# Mutating a minibinder against a Brugia pahangi HEAT repeat protein

The target, a HEAT repeat domain-containing protein from Brugia pahangi, presents a largely helical site where aliphatic and aromatic side chains lie beside lysine, glutamate and glutamine. A binder must cover the nonpolar surface without leaving the neighboring polar groups short of partners.

Target sequence: MQKSEAWNSKIIPTIASKVAEQLTLPRWECRDNALSQLTVLVKYGYNGSELIPCITDMVKNDEEPYVRGEALALLNQIGNRTDLNNLAASVLLSDSDSAPRIEAAQILRNGLPQTEKLCLDVIPKILYDEDIALHRIVIDLCAALVIDDRNEELKGLLIKFLEQDEVDCYEELSEMLYGKSKELEQSKDNDDLEYIFNVLAKQDDEDFDKDCYDL

Starting binder, 63 residues: KMYYLVFSRNFLLILKDEKDAKDFYDRLKENAPDDEVIDFIEVDEEEVSYEELLDLQQEIFKQ

Here is the predicted structure of the unmutated complex.
Amino acid sequence: MQKSEAWNSKIIPTIASKVAEQLTLPRWECRDNALSQLTVLVKYGYNGSELIPCITDMVKNDEEPYVRGEALALLNQIGNRTDLNNLAASVLLSDSDSAPRIEAAQILRNGLPQTEKLCLDVIPKILYDEDIALHRIVIDLCAALVIDDRNEELKGLLIKFLEQDEVDCYEELSEMLYGKSKELEQSKDNDDLEYIFNVLAKQDDEDFDKDCYDL
Amino acid sequence: KMYYLVFSRNFLLILKDEKDAKDFYDRLKENAPDDEVIDFIEVDEEEVSYEELLDLQQEIFKQ
């Protein structure tokens, strides 16, 4: 679809200006709606670069966790990649709510391999976090790094984590690793993944999952 | 020929009649809460199609 000059110079900027006025309103629903609508407008050609400082401040300081998460998602579309990755790492480490932390983890995951160094620093500090909603995305991130065989440190951490008796995300992790195991059938060196898979099979010491491996 | 757009937080109204559009805008302005976002936009039909405007309307107010 080809956009006219009026579209890019009048319609989209005018609507975006009015939507952006909602970013400072006291009701969180208005701020959240504004961020969602700006995200759509960016897809329609809105250049949101001048809003980056405001939206960055919302990630750090907005009282409503849904607003912090939505603001981070918008920065993912309009922000400087390095600044975004550093902010996502900070959110994942320090935010009190799972919603913005999950968004931050997805940003770091989607930024691989460029985000590998940040992941090395962050993941060991949050792997034992009490927030179960976070476990799945963090472990998927760890598994992605382990499967590529590019980070021995994270492999060791994931293996050590999986050796615990009461891993709350065990079933979800098993499903993710089973899917990754099928992808690795084309790889000839997956000893660490096989070990991880066997640890998971031991923790699922129930009748039927042992049959899946036919060991 | 012109499209007249009345934009609010919850809708984008696309009208062909300037008087109707201005009447709707004026009523919304008069009756809206202080934090309501309201705007009026005129655009030439040669510059945008109705279908393009409908696509925006559907995307920006997606539930």

All structures and changes in binding described here were computed, not measured. Each round mutated the running best, initially the starting binder, and was compared with it.

## 1. F7H, D39E and V43I

Together, F7H, D39E and V43I were predicted to destabilize the complex severely. These binder strand positions had touched the target's I15, K18 and V19 (F7), K18 (D39) and I11 (V43). The variant could not be placed reliably. Polar histidine may have suited the nonpolar patch poorly, but the three effects could not be separated.

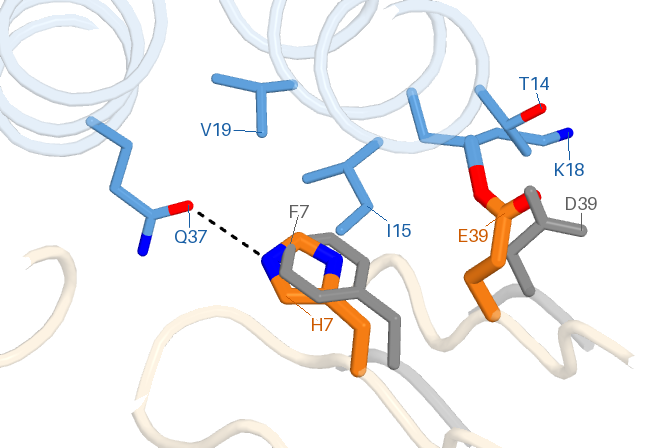
F7H and D39E near target I15, K18 and V19, with old side chains gray, new ones orange and target residues blue. Here and below, any dashes link polar atoms that lie close in one sampled model; the text counts only contacts that most of the models share.

## 2. I38V

I38V left the predicted stability essentially unchanged and was not kept. This loop isoleucine had only grazed target K18, and valine made no lasting contact, so the lost methyl group probably contributed little.

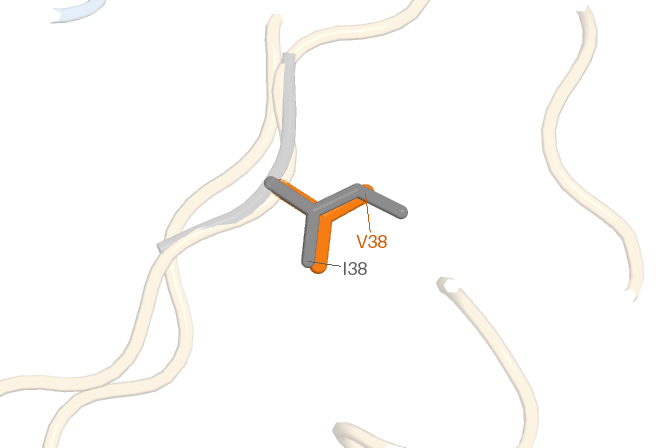
I38V, with no target residue near enough to draw.

## 3. I41E

I41E was predicted to destabilize the complex greatly. The isoleucine, in the binder's third strand, had rested against target T14 and I15, whereas glutamate gave no dependable binding geometry. Burying a carboxylate there would likely cost hydration with little in return.

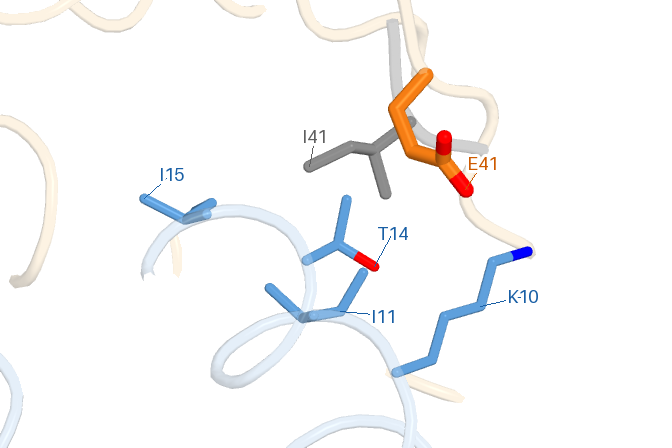
I41E beside target K10, I11, T14 and I15.

## 4. E59F

E59F was predicted to destabilize the complex. Both side chains lay against target Y44 from the binder's second helix. Elsewhere, binder D39 gained a salt bridge to target K18, but binder F7 and I41 lost touch with target V19 and I15, respectively. The ring may have shifted the binder at the expense of nonpolar packing.

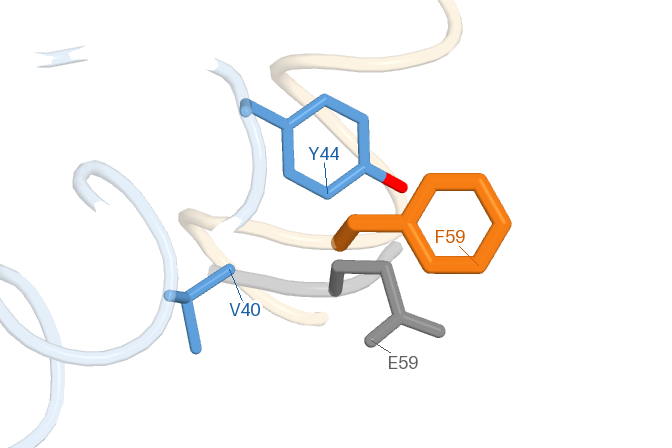
E59F beside target V40 and Y44.

## 5. D39Y, E52Q and D55E

Combining D39Y, E52Q and D55E made no appreciable difference to predicted stability, and none was retained. Binder Y39 kept contact with target K18 and added hydrogen bonds to its backbone and to target E21. Binder Q52 stayed against target W7, while E55 hydrogen-bonded and nestled against target Y44, replacing a backbone hydrogen bond. Lost packing at target I15, V19 and Q22 may have offset these gains.

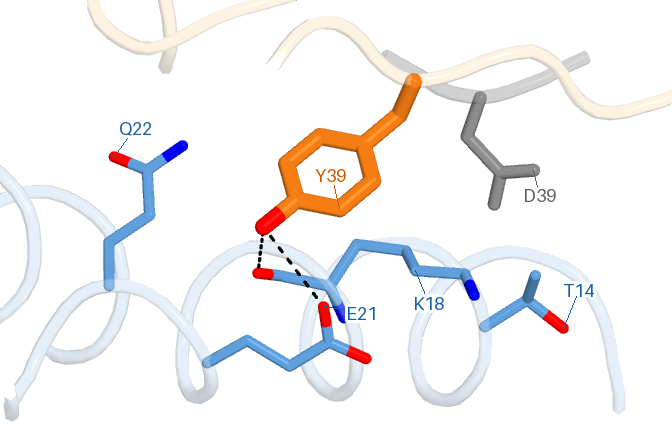
D39Y near target T14, K18, E21 and Q22.

## 6. L5Y

L5Y was predicted to destabilize the complex strongly. This first-strand leucine had merely brushed target I11, and the tyrosine variant had no trustworthy placement. So slight a contact did not explain the loss, although a bulky ring might have crowded the interface or the binder's own fold.

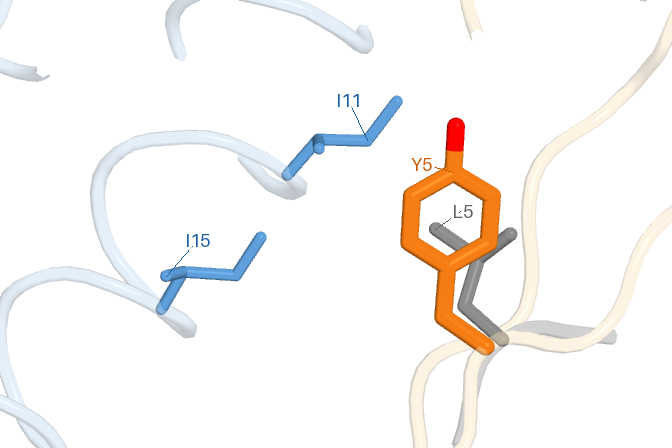
L5Y overlaid on the earlier pose, near target I11 and I15.

## 7. F7V

F7V was predicted to stabilize the complex, and the variant became the running best. Phenylalanine had spanned target I15, K18 and V19, while valine touched only I15. However, binder L5 now met target I11, and binder R9 gained a salt bridge to target E21 and moved away from the like-charged target R27. Binder D35 lost its salt bridge to that arginine. A smaller, strand-favoring side chain may have let the sheet settle better.

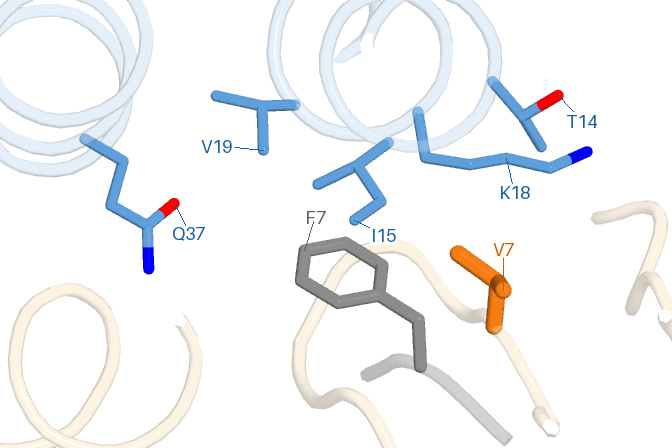
F7V near target T14, I15, K18 and V19.

## 8. L56T

A large predicted destabilization of the complex followed L56T. From the second helix, the leucine had contacted target W7, L41 and Y44; with threonine, the bound arrangement was uncertain. A shorter, polar side chain probably could not fill this hydrophobic hollow.

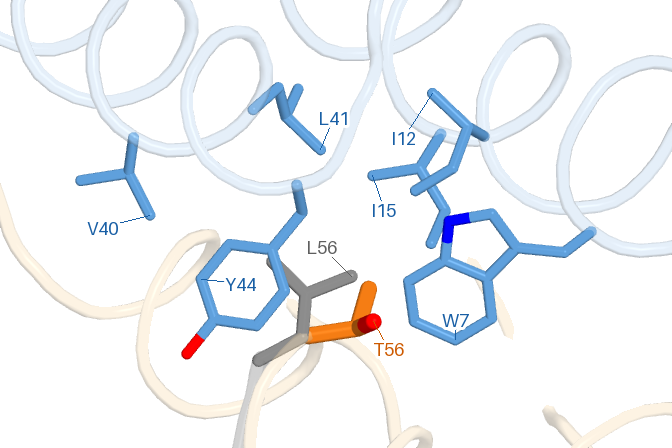
L56T overlaid on the earlier pose, among target W7, I12, L41 and Y44.

## 9. E47D, V48I and Q63L

E47D, V48I and Q63L were jointly predicted to destabilize the complex. In the loop before the second helix, D47 lost the backbone hydrogen bond that E47 had made to target S4, while I48 kept valine's contacts with target A6 and W7. Binder position 63 stayed clear of the target, and binder L56 lost contact with target L41. No single cause could be assigned.

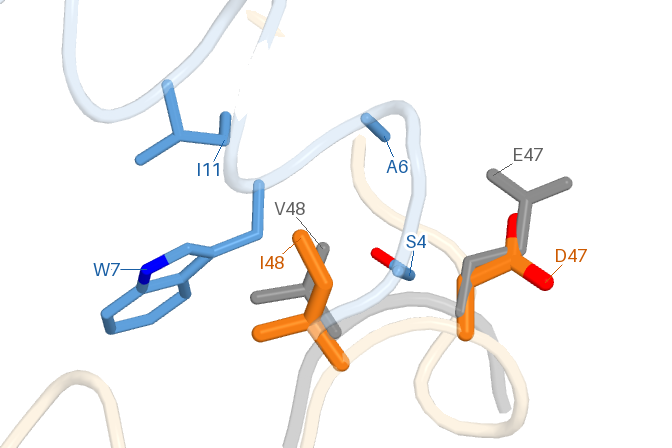
V48I and E47D near target S4, A6, W7 and I11.

## 10. V48L

V48L was predicted to destabilize the complex sharply. Valine had fitted against target A6 and W7, but the leucine variant found no reliable position. As both residues are nonpolar, size or branching was the likelier problem, consistent with the result for the isoleucine-containing variant.

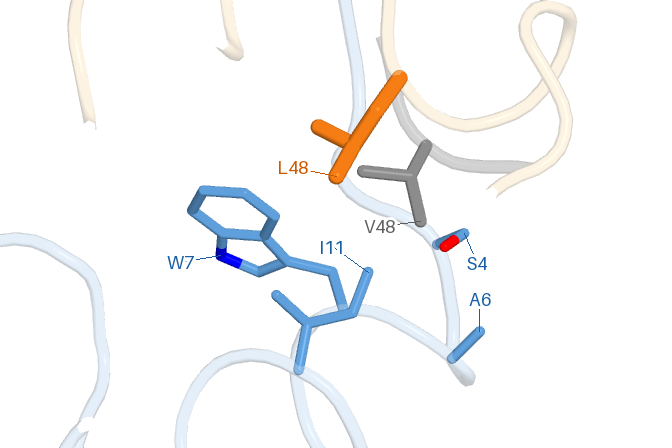
V48L near target S4, A6, W7 and I11.

## 11. D39Y

On its own, D39Y was predicted to destabilize the complex greatly. The aspartate had lain against target T14 and K18, forming a salt bridge with the lysine, and its replacement left the docking unresolved. Tyrosine had been tolerated in round 5, alongside F7, Q52 and E55 in the binder, so its effect apparently depended on context.

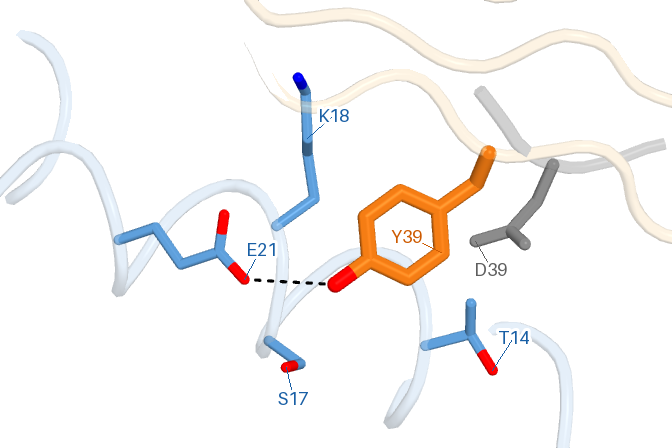
D39Y near target T14, S17, K18 and E21.

## 12. N10Y, L56P and F61L

The combination of N10Y, L56P and F61L was predicted to destabilize the complex severely, leaving no credible binding mode. Binder N10 and F61 had only skimmed target Q22 and Q37, respectively, whereas L56 had engaged target W7, L41 and Y44. Proline could both remove that packing and disrupt the helix, though its effect was not isolated.

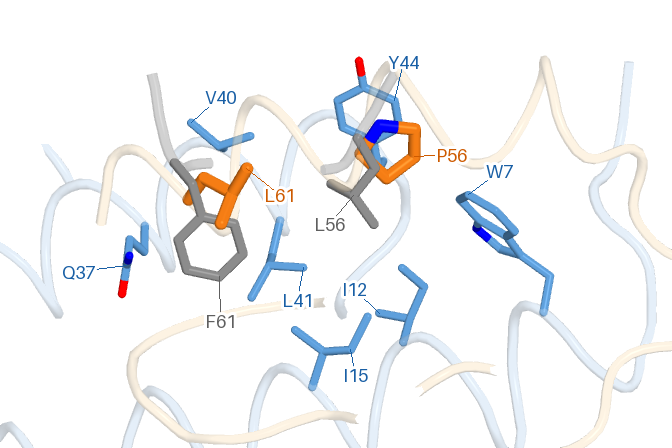
L56P and F61L overlaid on the earlier pose, near target W7, Q37, L41 and Y44.

## 13. V43M

V43M was predicted to destabilize the complex. Methionine made fuller contact with target I11 than the third-strand valine had, so the contacts did not account for the outcome. The longer, more flexible side chain may have suited the strand less well.

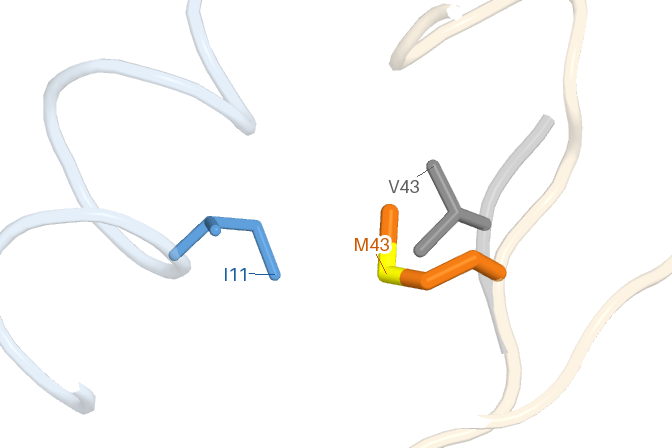
V43M beside target I11.

## 14. D26N, R27K and V37T

D26N, R27K and V37T were together predicted to stabilize the complex, and all entered the running best. The first two, in the binder's first helix, had no persistent target contact before or after. In the loop, binder V37 had offered only a backbone hydrogen bond to target K18, whereas T37 hydrogen-bonded to and lay against both target K18 and E21. Binder R9 lost its salt bridge to E21. The new hydroxyl plausibly helped, but V37T was not tested alone.

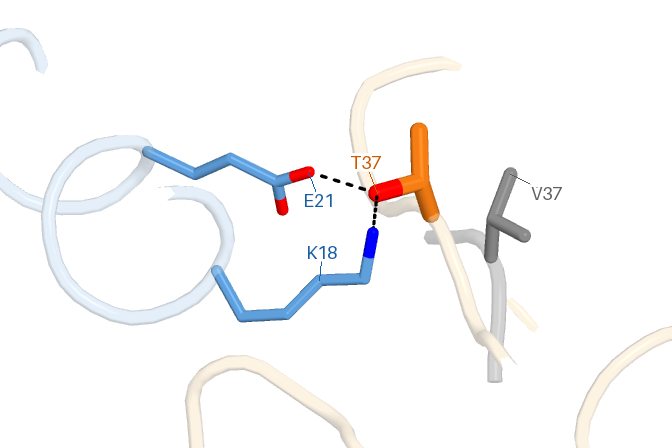
V37T beside target K18 and E21.

## 15. D39A

Predicted stability held roughly level with D39A, which was not adopted. Alanine gave up the salt bridge to target K18 and kept only faint contact with it and target T14. The ion pair therefore seemed dispensable here, suggesting that lost charge alone might not explain round 11.

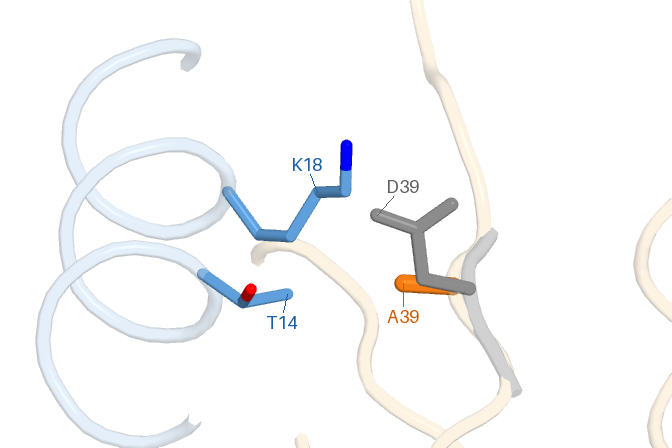
D39A near target T14 and K18.

## 16. E47I

E47I was predicted neither to stabilize nor to destabilize the complex appreciably, and was set aside. The loop exchanged a backbone hydrogen bond to target S4 for packing against target M1 and K3. Binder L56 and F61 gained nonpolar contacts while binder L12, V48 and L53 lost some, perhaps an even trade.

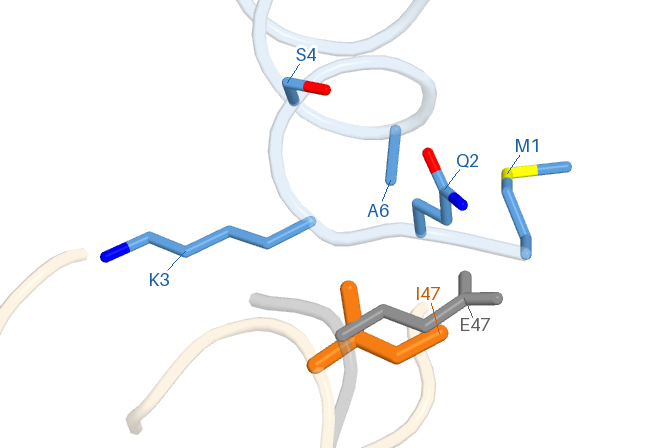
E47I near target M1, K3, S4 and A6.

## 17. I41P

I41P was predicted to destabilize the complex. Isoleucine had covered target K10, I11 and T14; proline held no stable contact, and the binder docked differently. Proline may have distorted the strand, and, like glutamate earlier, it removed a branched hydrophobic side chain.

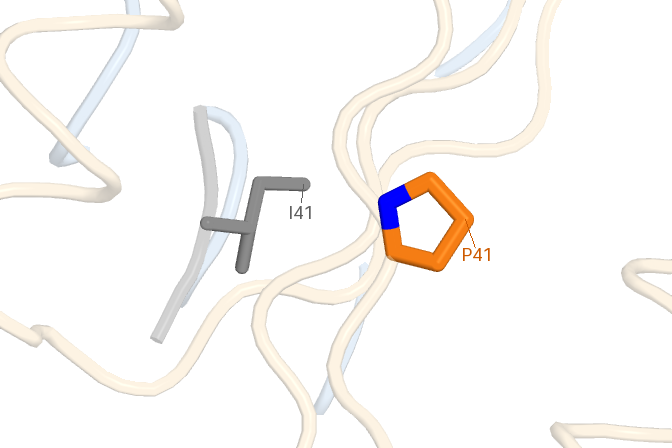
I41P, with the old binder overlaid on the new pose and no target residue near enough to draw.

## 18. I60V

I60V was predicted to stabilize the complex and was carried forward. This second-helix position kept its backbone hydrogen bond to target Q37 and its packing with target Q37 and L41, but lost target V40. Binder E42 and D55 gained hydrogen bonds to target K10 and Y44, respectively, while binder L12 and L53 lost nonpolar contacts. Trimming the side chain may have allowed better seating overall.

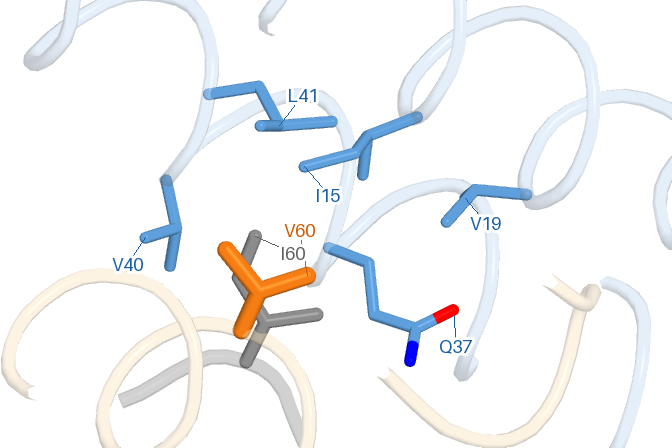
I60V near target Q37, V40 and L41.

## What the predictions favor

The best design carried F7V, D26N, R27K, V37T and I60V. Its complex was predicted to be far more stable than the starting one, with a confidently modelled interface.

Final sequence: KMYYLVVSRNFLLILKDEKDAKDFYNKLKENAPDDETIDFIEVDEEEVSYEELLDLQQEVFKQ

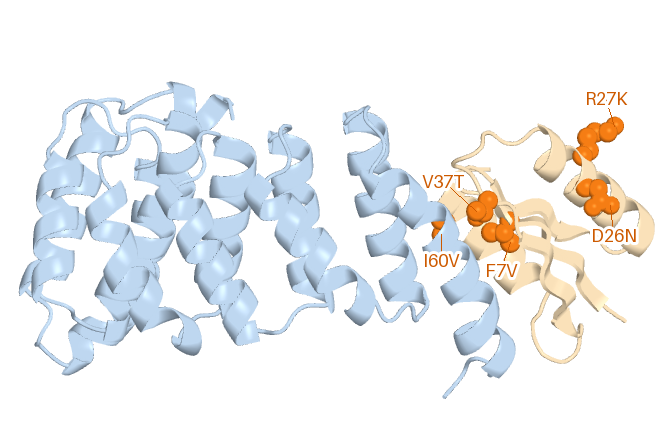
The final complex, with the target pale blue, the binder pale orange and side chains that differ from the start as orange spheres.

The predictions favored closely fitted aliphatic side chains: binder L56 against target W7, I12, I15 and Y44, binder I41 against target K10 and T14, and binder V48 against target W7 and I11. Valine was preferred at binder position 7, facing target I15, and at 60, facing target Q37 and L41. At the polar rim, binder T37 and R9 paired with target E21, and T37 also with K18, although threonine's benefit was seen only in combination. Binder positions 38, 39 and 47 tolerated some substitutions without gain.

The predictions argued against charge or proline at binder position 41, threonine and probably proline at 56, and larger side chains at 5, 43, 48 and 59. Tyrosine at 39 was risky. Overall, they favored a snug hydrophobic center with hydrogen-bonding partners at its edge over added bulk.